Interface replacements in a minibinder against an archaeal dephospho-CoA kinase

The target was the GTP-dependent dephospho-CoA kinase of an unclassified Aenigmarchaeota, or possibly one domain of it: MILNRTYKLPEELRDEFRKPYGKLYTNPDDIKSQLKGKKVVCVGDVISANTLKAGIEPDIIVFDLKKHRKEVDGKTRRLLENFTGRIIKVENPSGMITKEFWEAVKNSLKSDEPVKIIVEGEEDLAVTPFIMEGDCDTVILYGLMDKGFVLVNINKDIKEKVRKLLERMN

The starting design was a helical minibinder of 86 residues: NEEERLRGRIFYFIVALQDLLDDGEEERAEEIFEEYAEENNTELFNEIFLREVRRMMEEAEEEGDEEAEENLAFIRELFRRFLRRQ

Here is the predicted structure of the unmutated complex.
């Protein structure tokens, strides 16, 4: 299967992609020990900002530019702008995982320095290419609804689950 | 570079202290500050910390953010007190 292609989320799979790919947490301090020795990926502006404030240094942060700056408060924006790293800008329309976005994910995982992926569009589906391209030395943190986040440990079972979902996308 | 990464970490730490001060947790903020400063006590760290607080205070003043100015002044005094004990 060729993974690096454009995917479109069928409406009937929307609920499947909303299910958490790992355990839910509310405080980054509760998972610091699980991050030791790992490459840490944060997907979403809130989880990225909260992780940074907790003194955790992610290797990769992913967040989108909103058409209206009101959707991201000024403090959160400043925290994300302060993140020092290589910048990759990519477009990813709602409901899609573009080939360009998938390439950005691959490149970020190979980087020797921190990476900031700035998405024009939506970053919500970014977790799946990180799961497929990452390995057991990678941990993904992504936001879920209000103030919770999900911690994903990559293993064969979650890769198989994601692969089956991707095979059902257009 | 390493110096810019250190400045960035210090920025995040100062913001975390501001959150505590906004919540009225002065004693907790002081405790956390002192632990952090003691664990990172080098000439480079101390120079960058003071410089970053000053930069943030200037930004808060330019924006008219009086609450941020008060919190940053409190943090600056914590730092000055820490340095005097060295």
């Amino acid at each position: 299967m060729i993974l690096n292609r454009t995917y479109k989320l069928p409406e009937e799979l929307r609920d499947e992609f909303r299910k958490p790919y790992g355990k839910l947490y509310t405080n980054p301090d509760d998972i610091k020990s699980q991050l030791k020795g790992k490459k840490v990926v944060c997907v979403g502006d809130v989880i990225s900002a909260n992780t940074l404030k907790a003194g955790i240094e992610p290797d990769i942060i992913v967040f989108d530019l909103k058409k209206h700056r009101k959707e991201v408060d000024g403090k959160t924006r400043r925290l994300l702008e302060n993140f020092t790293g290589r910048i990759i800008k990519v477009e990813n329309p709602s409901g899609m995982i573009t080939k360009e976005f998938w390439e950005a994910v691959k490149n970020s995982l190979k980087s020797d320095e921190p990476v900031k992926i700035i998405v024009e569009g939506e970053e919500d589906l970014a977790v799946t290419p990180f799961i497929m391209e990452g390995d057991c030395d990678t941990v993904i943190l992504y936001g879920l609804m209000d103030k919770g986040f999900v911690l994903v440990n990559i293993n064969k079972d979650i890769k198989e689950k994601v692969r089956k979902l991707l095979e059902r996308m257009n | 570079n390493e110096e810019e990464r250190l400045r960035g970490r210090i920025f995040y730490f100062i913001v975390a202290l501001q959150d505590l001060l906004d919540d009225g947790e002065e004693e907790r903020a002081e405790e956390i500050f002192e632990e952090y400063a003691e664990e990172n006590n080098t000439e480079l760290f101390n120079e960058i910390f003071l410089r970053e607080v000053r930069r943030m205070m200037e930004e808060a003043e330019e924006e008219g953010d009086e609450e941020a100015e008060e919190n940053l002044a409190f943090i600056r005094e914590l730092f000055r007190r820490f340095l005097r004990r060295q």

The target site combined two leucines, Leu52 and Leu79, with the basic Lys53, Lys75, Arg77 and Arg78 and the polar Asn82, all in helices. Loops supplied Glu57, Asp73 and Thr84. In the binder's first helix, Phe11, Tyr12 and Val15 covered the leucines, Arg9 paired with target Glu57, and Asp19 with target Lys53 and Lys75. From its third helix, Glu59 and Glu63 formed salt bridges with target Arg78.

All structures and outcomes were inferred by computation, and none was measured. Each mutant was built on, and compared with, the best sequence so far, called the working design.

1. Replacing glutamate 4 with aspartate, arginine 7 with glutamine and glutamate 63 with arginine was predicted to be detrimental to binding. No reliable pose emerged. Arg7 had hydrogen-bonded to target Asn82, and reversing the charge at position 63 may have repelled target Arg78, although no replacement was tested alone.

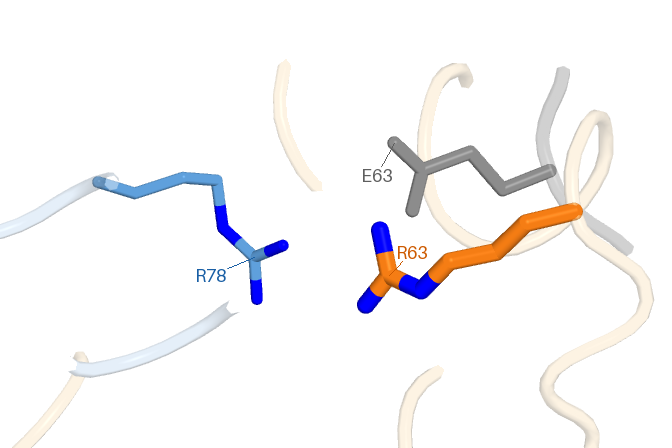
Glutamate 63 to arginine beside target Arg78, with the old side chain gray, the new one orange and the target blue. These views use one predicted model apiece and draw its polar contacts as dashes; the description keeps to bonds found in a majority of the models.

2. With tyrosine 12 changed to alanine, the binder was expected to bind more tightly, and this became the working design. The tyrosine had lain against target Leu52, Leu79 and Asn82, hydrogen-bonding to Asn82 and the backbone of Leu79 and Phe83. Alanine kept only the Leu52 contact. Lost contacts could not explain the gain, but a methyl group perhaps let the helix seat more comfortably.

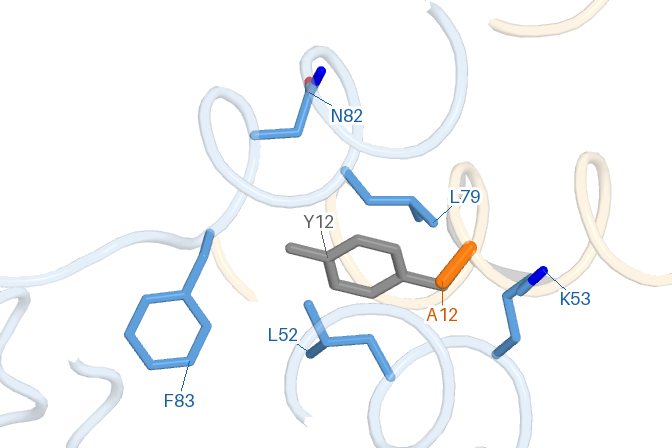
Tyrosine 12 to alanine among target Leu52, Leu79, Asn82 and Phe83.

3. Glycine 8 to alanine, phenylalanine 11 to tyrosine and glutamine 18 to glutamate improved predicted binding, and all were carried forward. Ala8 rested on target Asn82, Tyr11 stayed against target Arg78 and Leu79, and Glu18 took over the salt bridge to target Lys75 from Asp19. Alanine's preference for helices may also have helped offset the loss of Glu63's bridge to target Arg78.

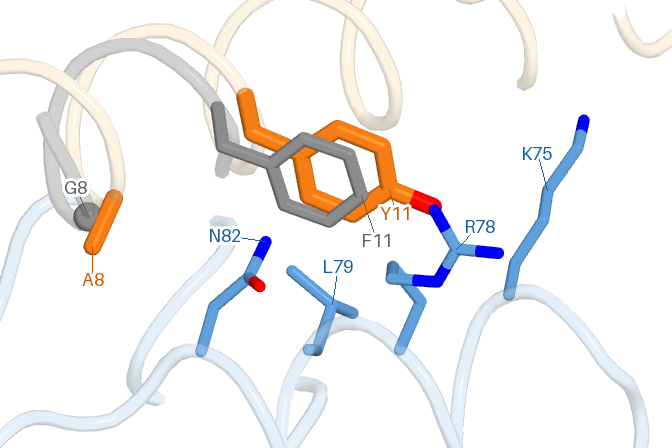
Phenylalanine 11 to tyrosine and glycine 8 to alanine, with target Arg78, Leu79 and Asn82.

4. Tyrosine 11 to glutamine, glutamate 43 to proline, valine 53 to isoleucine and arginine 80 to leucine gave a probable improvement and entered the working design. Only position 11 touched the target, where glutamine kept Leu79 but released Arg78. Binder Glu4 gained a hydrogen bond to target Thr84 and Val15 regained target Leu79, while Ala8's packing and Glu18's bridge lapsed. Removing the ring plausibly let the helix settle, though the other replacements could have acted through the fold.

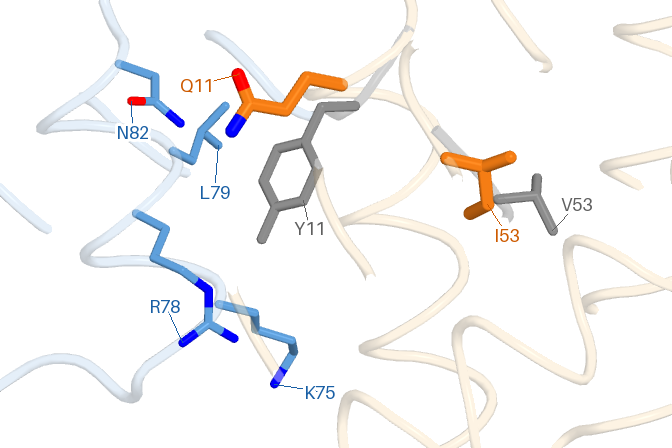
Tyrosine 11 to glutamine and valine 53 to isoleucine, with target Arg78 and Leu79.

5. Against the working design, alanine 16 to aspartate was predicted to make a far poorer binder. The alanine had only grazed target Lys53, yet the mutant could not be placed with confidence. Although aspartate can pair with lysine, this first-helix position may have lacked the room or the water exposure for a carboxylate.

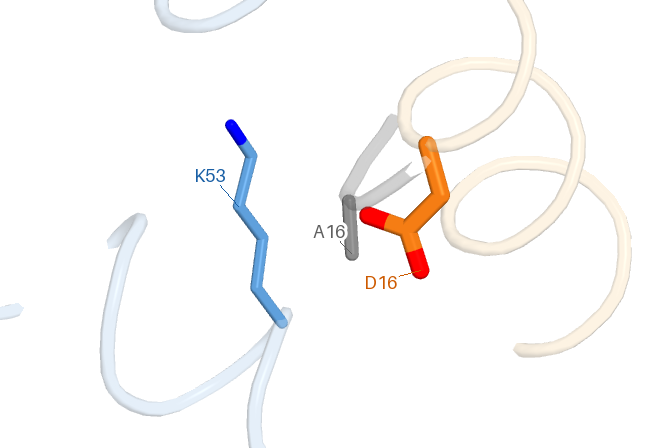
Alanine 16 to aspartate beside target Lys53.

6. For modelled binding, glutamine 11 to tyrosine, phenylalanine 13 to leucine and alanine 16 to glycine were strongly detrimental. The ring returned to target Arg78, the pose shifted, and Glu4 and Val15 parted from target Thr84 and Leu79, respectively. Position 13 made no lasting target contact, but leucine there, or a flexible glycine at 16, could have destabilized the first helix.

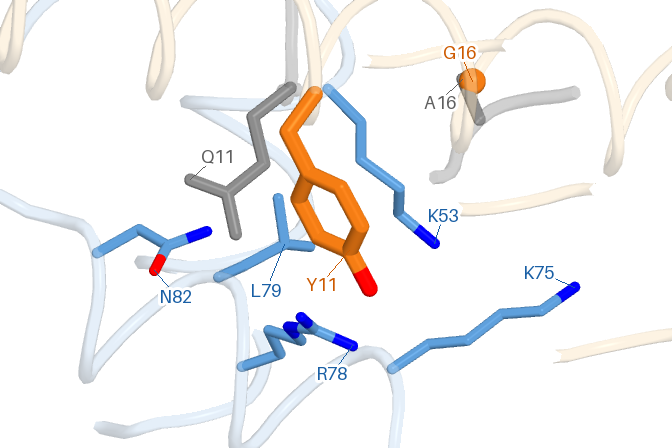
Glutamine 11 to tyrosine and alanine 16 to glycine, with target Lys53, Arg78 and Leu79.

7. With glutamine 11 to tyrosine, glutamate 27 to alanine and arginine 54 to glutamate, the binder was expected to bind less tightly. Positions 27 and 54 lay outside the interface. Glu18 and Glu59 gained salt bridges, but Glu4 again lost its hydrogen bond and Val15 its contact with target Leu79. The recurrence suggested that Tyr11 altered the seating of the helix.

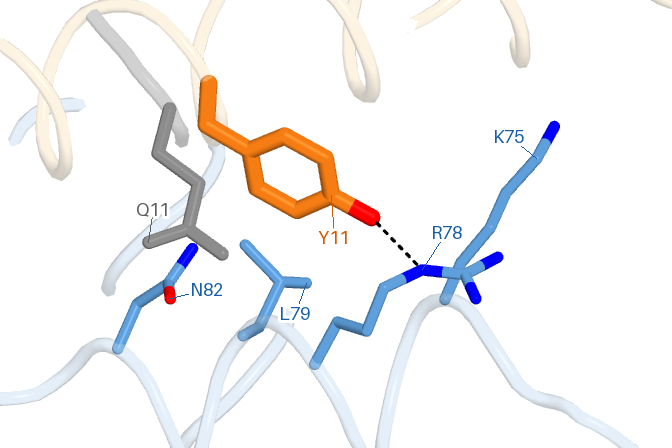
Glutamine 11 to tyrosine among target Lys75, Arg78, Leu79 and Asn82.

8. After glutamate 4 to lysine, glutamine 11 to threonine and glutamate 59 to tyrosine, computed binding deteriorated sharply. Lys4 touched target Thr84 without a hydrogen bond, and the shorter Thr11 no longer reached target Leu79. Tyr59 still lay against target Arg78, though without a complementary charge. Any of these could have contributed.

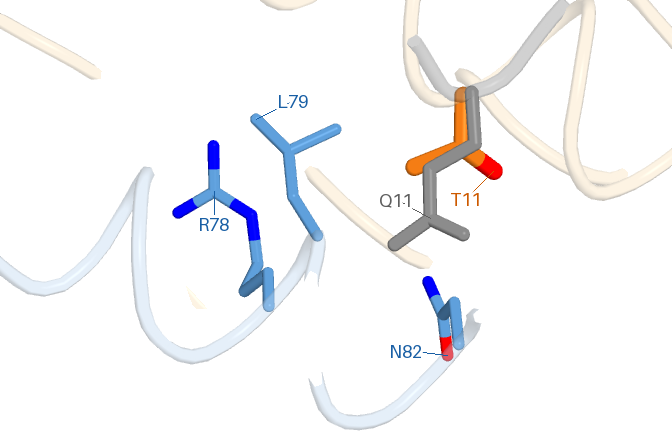
Glutamine 11 to threonine with target Arg78, Leu79 and Asn82.

9. Aspartate 19 to glutamate, glutamate 59 to leucine and alanine 60 to leucine amounted to a large predicted impairment, with no dependable pose. Asp19 had bridged target Lys53 and Lys75, an arrangement that a longer acid might miss. The leucines also put hydrophobic bulk where the third helix had met target Arg78.

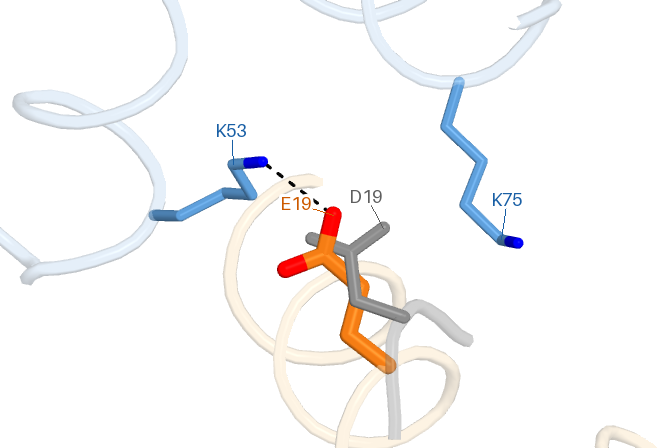
Aspartate 19 to glutamate with target Lys53 and Lys75.

10. Arginine 9 to lysine, alanine 12 to leucine, arginine 55 to lysine and glutamate 63 to leucine were predicted to leave a much poorer binder. Its placement was uncertain. Both lysines preserved charge, whereas Leu63 could not replace the salt bridges to target Arg77 and Arg78, and Leu12 may have crowded target Leu52.

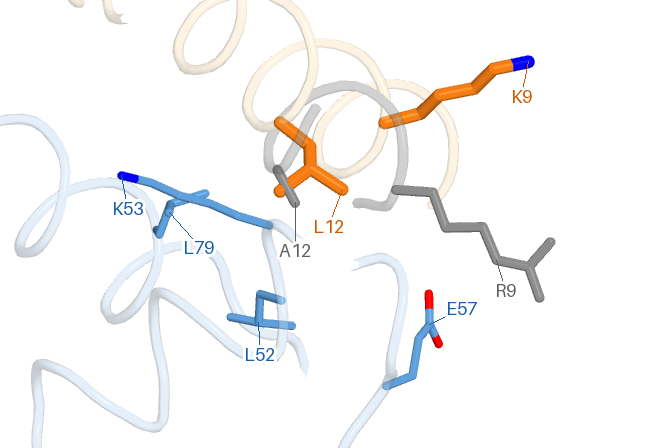
Alanine 12 to leucine and arginine 9 to lysine, with target Leu52, Glu57 and Leu79.

11. Asparagine 46 to lysine, arginine 55 to leucine and glutamate 63 to alanine were highly detrimental to predicted binding. None of the new third-helix residues held a target contact. Losing Glu63's bridges to target Arg77 and Arg78 was a plausible cause, despite Glu59 now pairing with Arg78, but removing Arg55 could also have mattered.

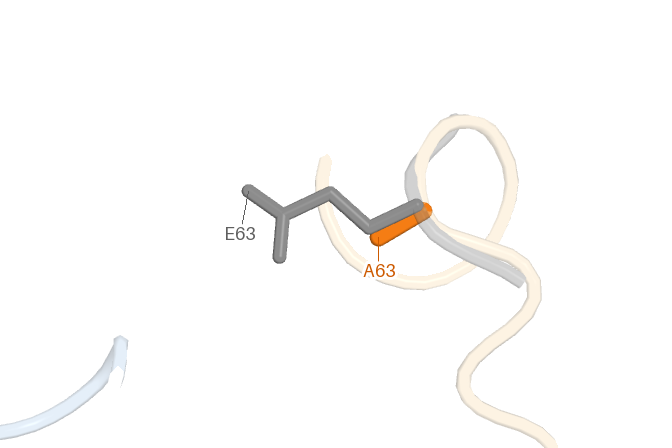
Glutamate 63 to alanine, with the old binder laid onto the new pose and no target residue near enough to draw.

12. With glutamate 4 to glutamine, arginine 9 to glutamate, alanine 12 to glutamine and alanine 16 to leucine, the binder was expected to bind far less tightly. No convincing complex formed. Glu9 would have faced a like charge in target Glu57, and the larger residues at 12 and 16 may have obstructed the approach to target Leu52 and Lys53.

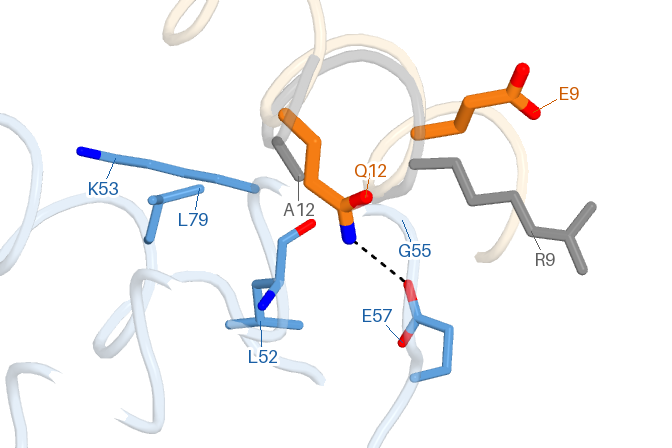
Alanine 12 to glutamine and arginine 9 to glutamate, with target Leu52, Lys53 and Glu57.

13. After arginine 9 to methionine, glutamate 59 to alanine, alanine 60 to tryptophan and aspartate 65 to tyrosine, modelled binding deteriorated greatly, leaving the pose unresolved. Methionine could not form the salt bridge to target Glu57. Target Arg78 lost two acidic neighbors, Glu59 and the loop residue Asp65, and the new rings may have crowded it.

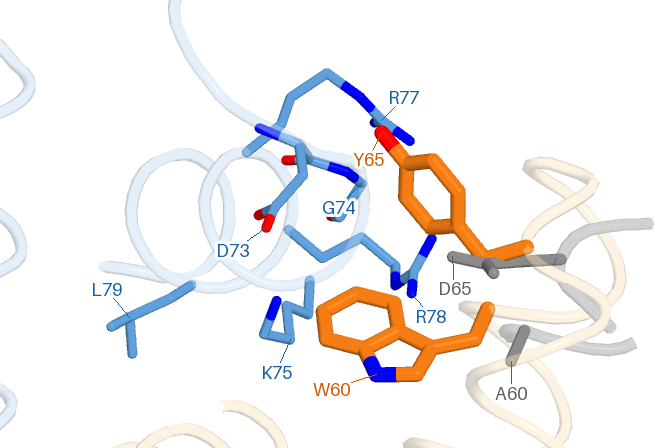
Aspartate 65 to tyrosine and alanine 60 to tryptophan, laid onto the earlier pose, with target Arg77 and Arg78.

14. Glutamate 4 to aspartate, alanine 12 to methionine, glutamate 18 to asparagine and glutamate 59 to methionine gave a probable severe impairment. No pose was trustworthy. Acids that had rested on target Lys75 and Arg78 were gone, Asp4 may have fallen short of target Thr84, and position 12 was again enlarged.

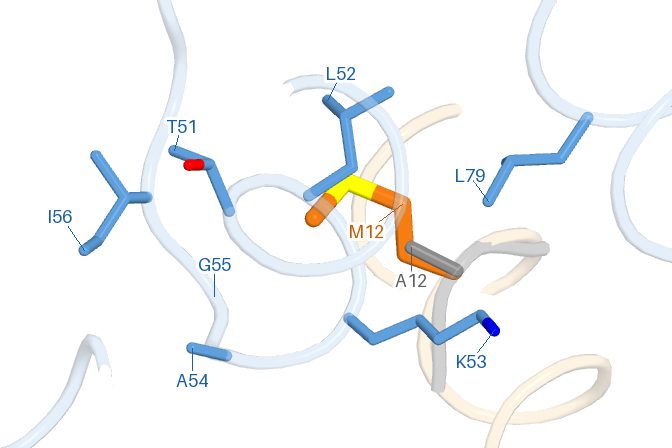
Alanine 12 to methionine, laid onto the earlier pose, with target Leu52, Lys53 and Leu79.

15. Against the working design, arginine 55 to glutamate was predicted to make a far poorer binder. The arginine had merely brushed target Asn82, so its direct contact did not explain the result. Glu4 lost its hydrogen bond and Asp19 its packing against target Lys75, hinting that the charge reversal acted indirectly.

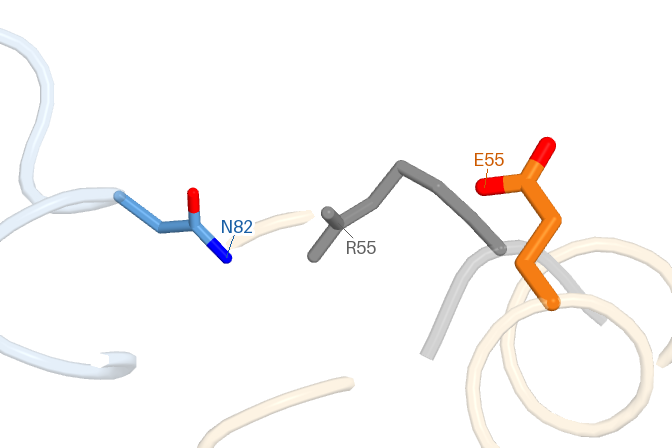
Arginine 55 to glutamate with target Asn82.

16. For predicted binding, arginine 9 to glutamate, glutamate 18 to lysine and aspartate 22 to valine were severely detrimental. The binder adopted a different pose, with Glu9 against target Met145 and positions 18 and 22 disengaged. Like charges facing target Glu57 and Lys75, and the loss of Asp22's bridge to that lysine, probably disfavored the original site.

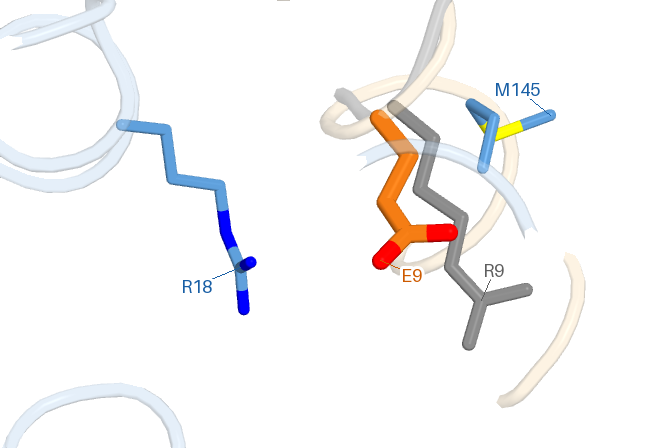
Arginine 9 to glutamate, with the old binder laid onto the new pose beside target Arg18 and Met145.

The best design was mutant 4, which also carried the replacements of mutants 2 and 3, except that Tyr11 had become glutamine. It had a confidently modelled interface and was predicted to bind far better than the start. Its sequence was: NEEERLRARIQAFIVALEDLLDDGEEERAEEIFEEYAEENNTPLFNEIFLREIRRMMEEAEEEGDEEAEENLAFIRELFLRFLRRQ

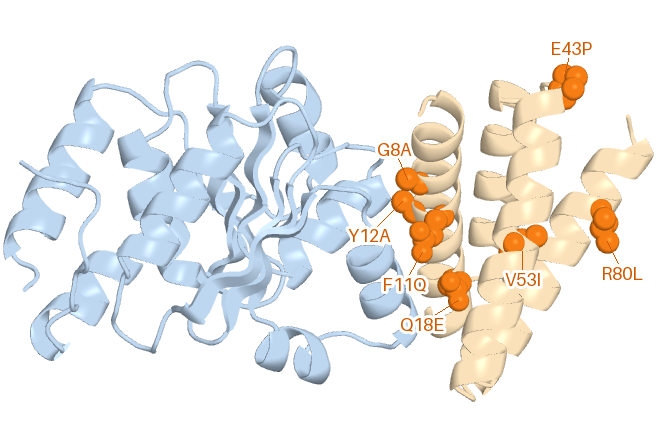
The final complex, with the target pale blue, the binder pale orange and side chains that differ from the start as orange spheres.

Overall, the predictions favored a first helix with modest side chains over the target's leucines: Ala12 on Leu52, and Gln11 and Val15 on Leu79. Alanine at 12 was the only gain isolated by a single replacement, while the preference for glutamine over tyrosine or threonine at 11 rested on combined mutants. Around this center, they favored polar and charge complementarity: Glu4 with target Thr84, Arg9 with target Glu57, Asp19 with target Lys53 and Lys75, and Glu18 and Asp22 beside the latter. Glu59, Glu63 and Asp65 gathered around target Arg78, with Glu63 also reaching target Arg77.

The predictions disfavored acids in place of binder Ala16 or Arg55, each very costly alone despite little direct contact. Mutants that enlarged position 12, or removed or reversed the matched charges, also fared badly, although always with several replacements at once. Extra contacts were no guarantee of better predicted binding, since Tyr12 touched more of the target than the alanine that outperformed it.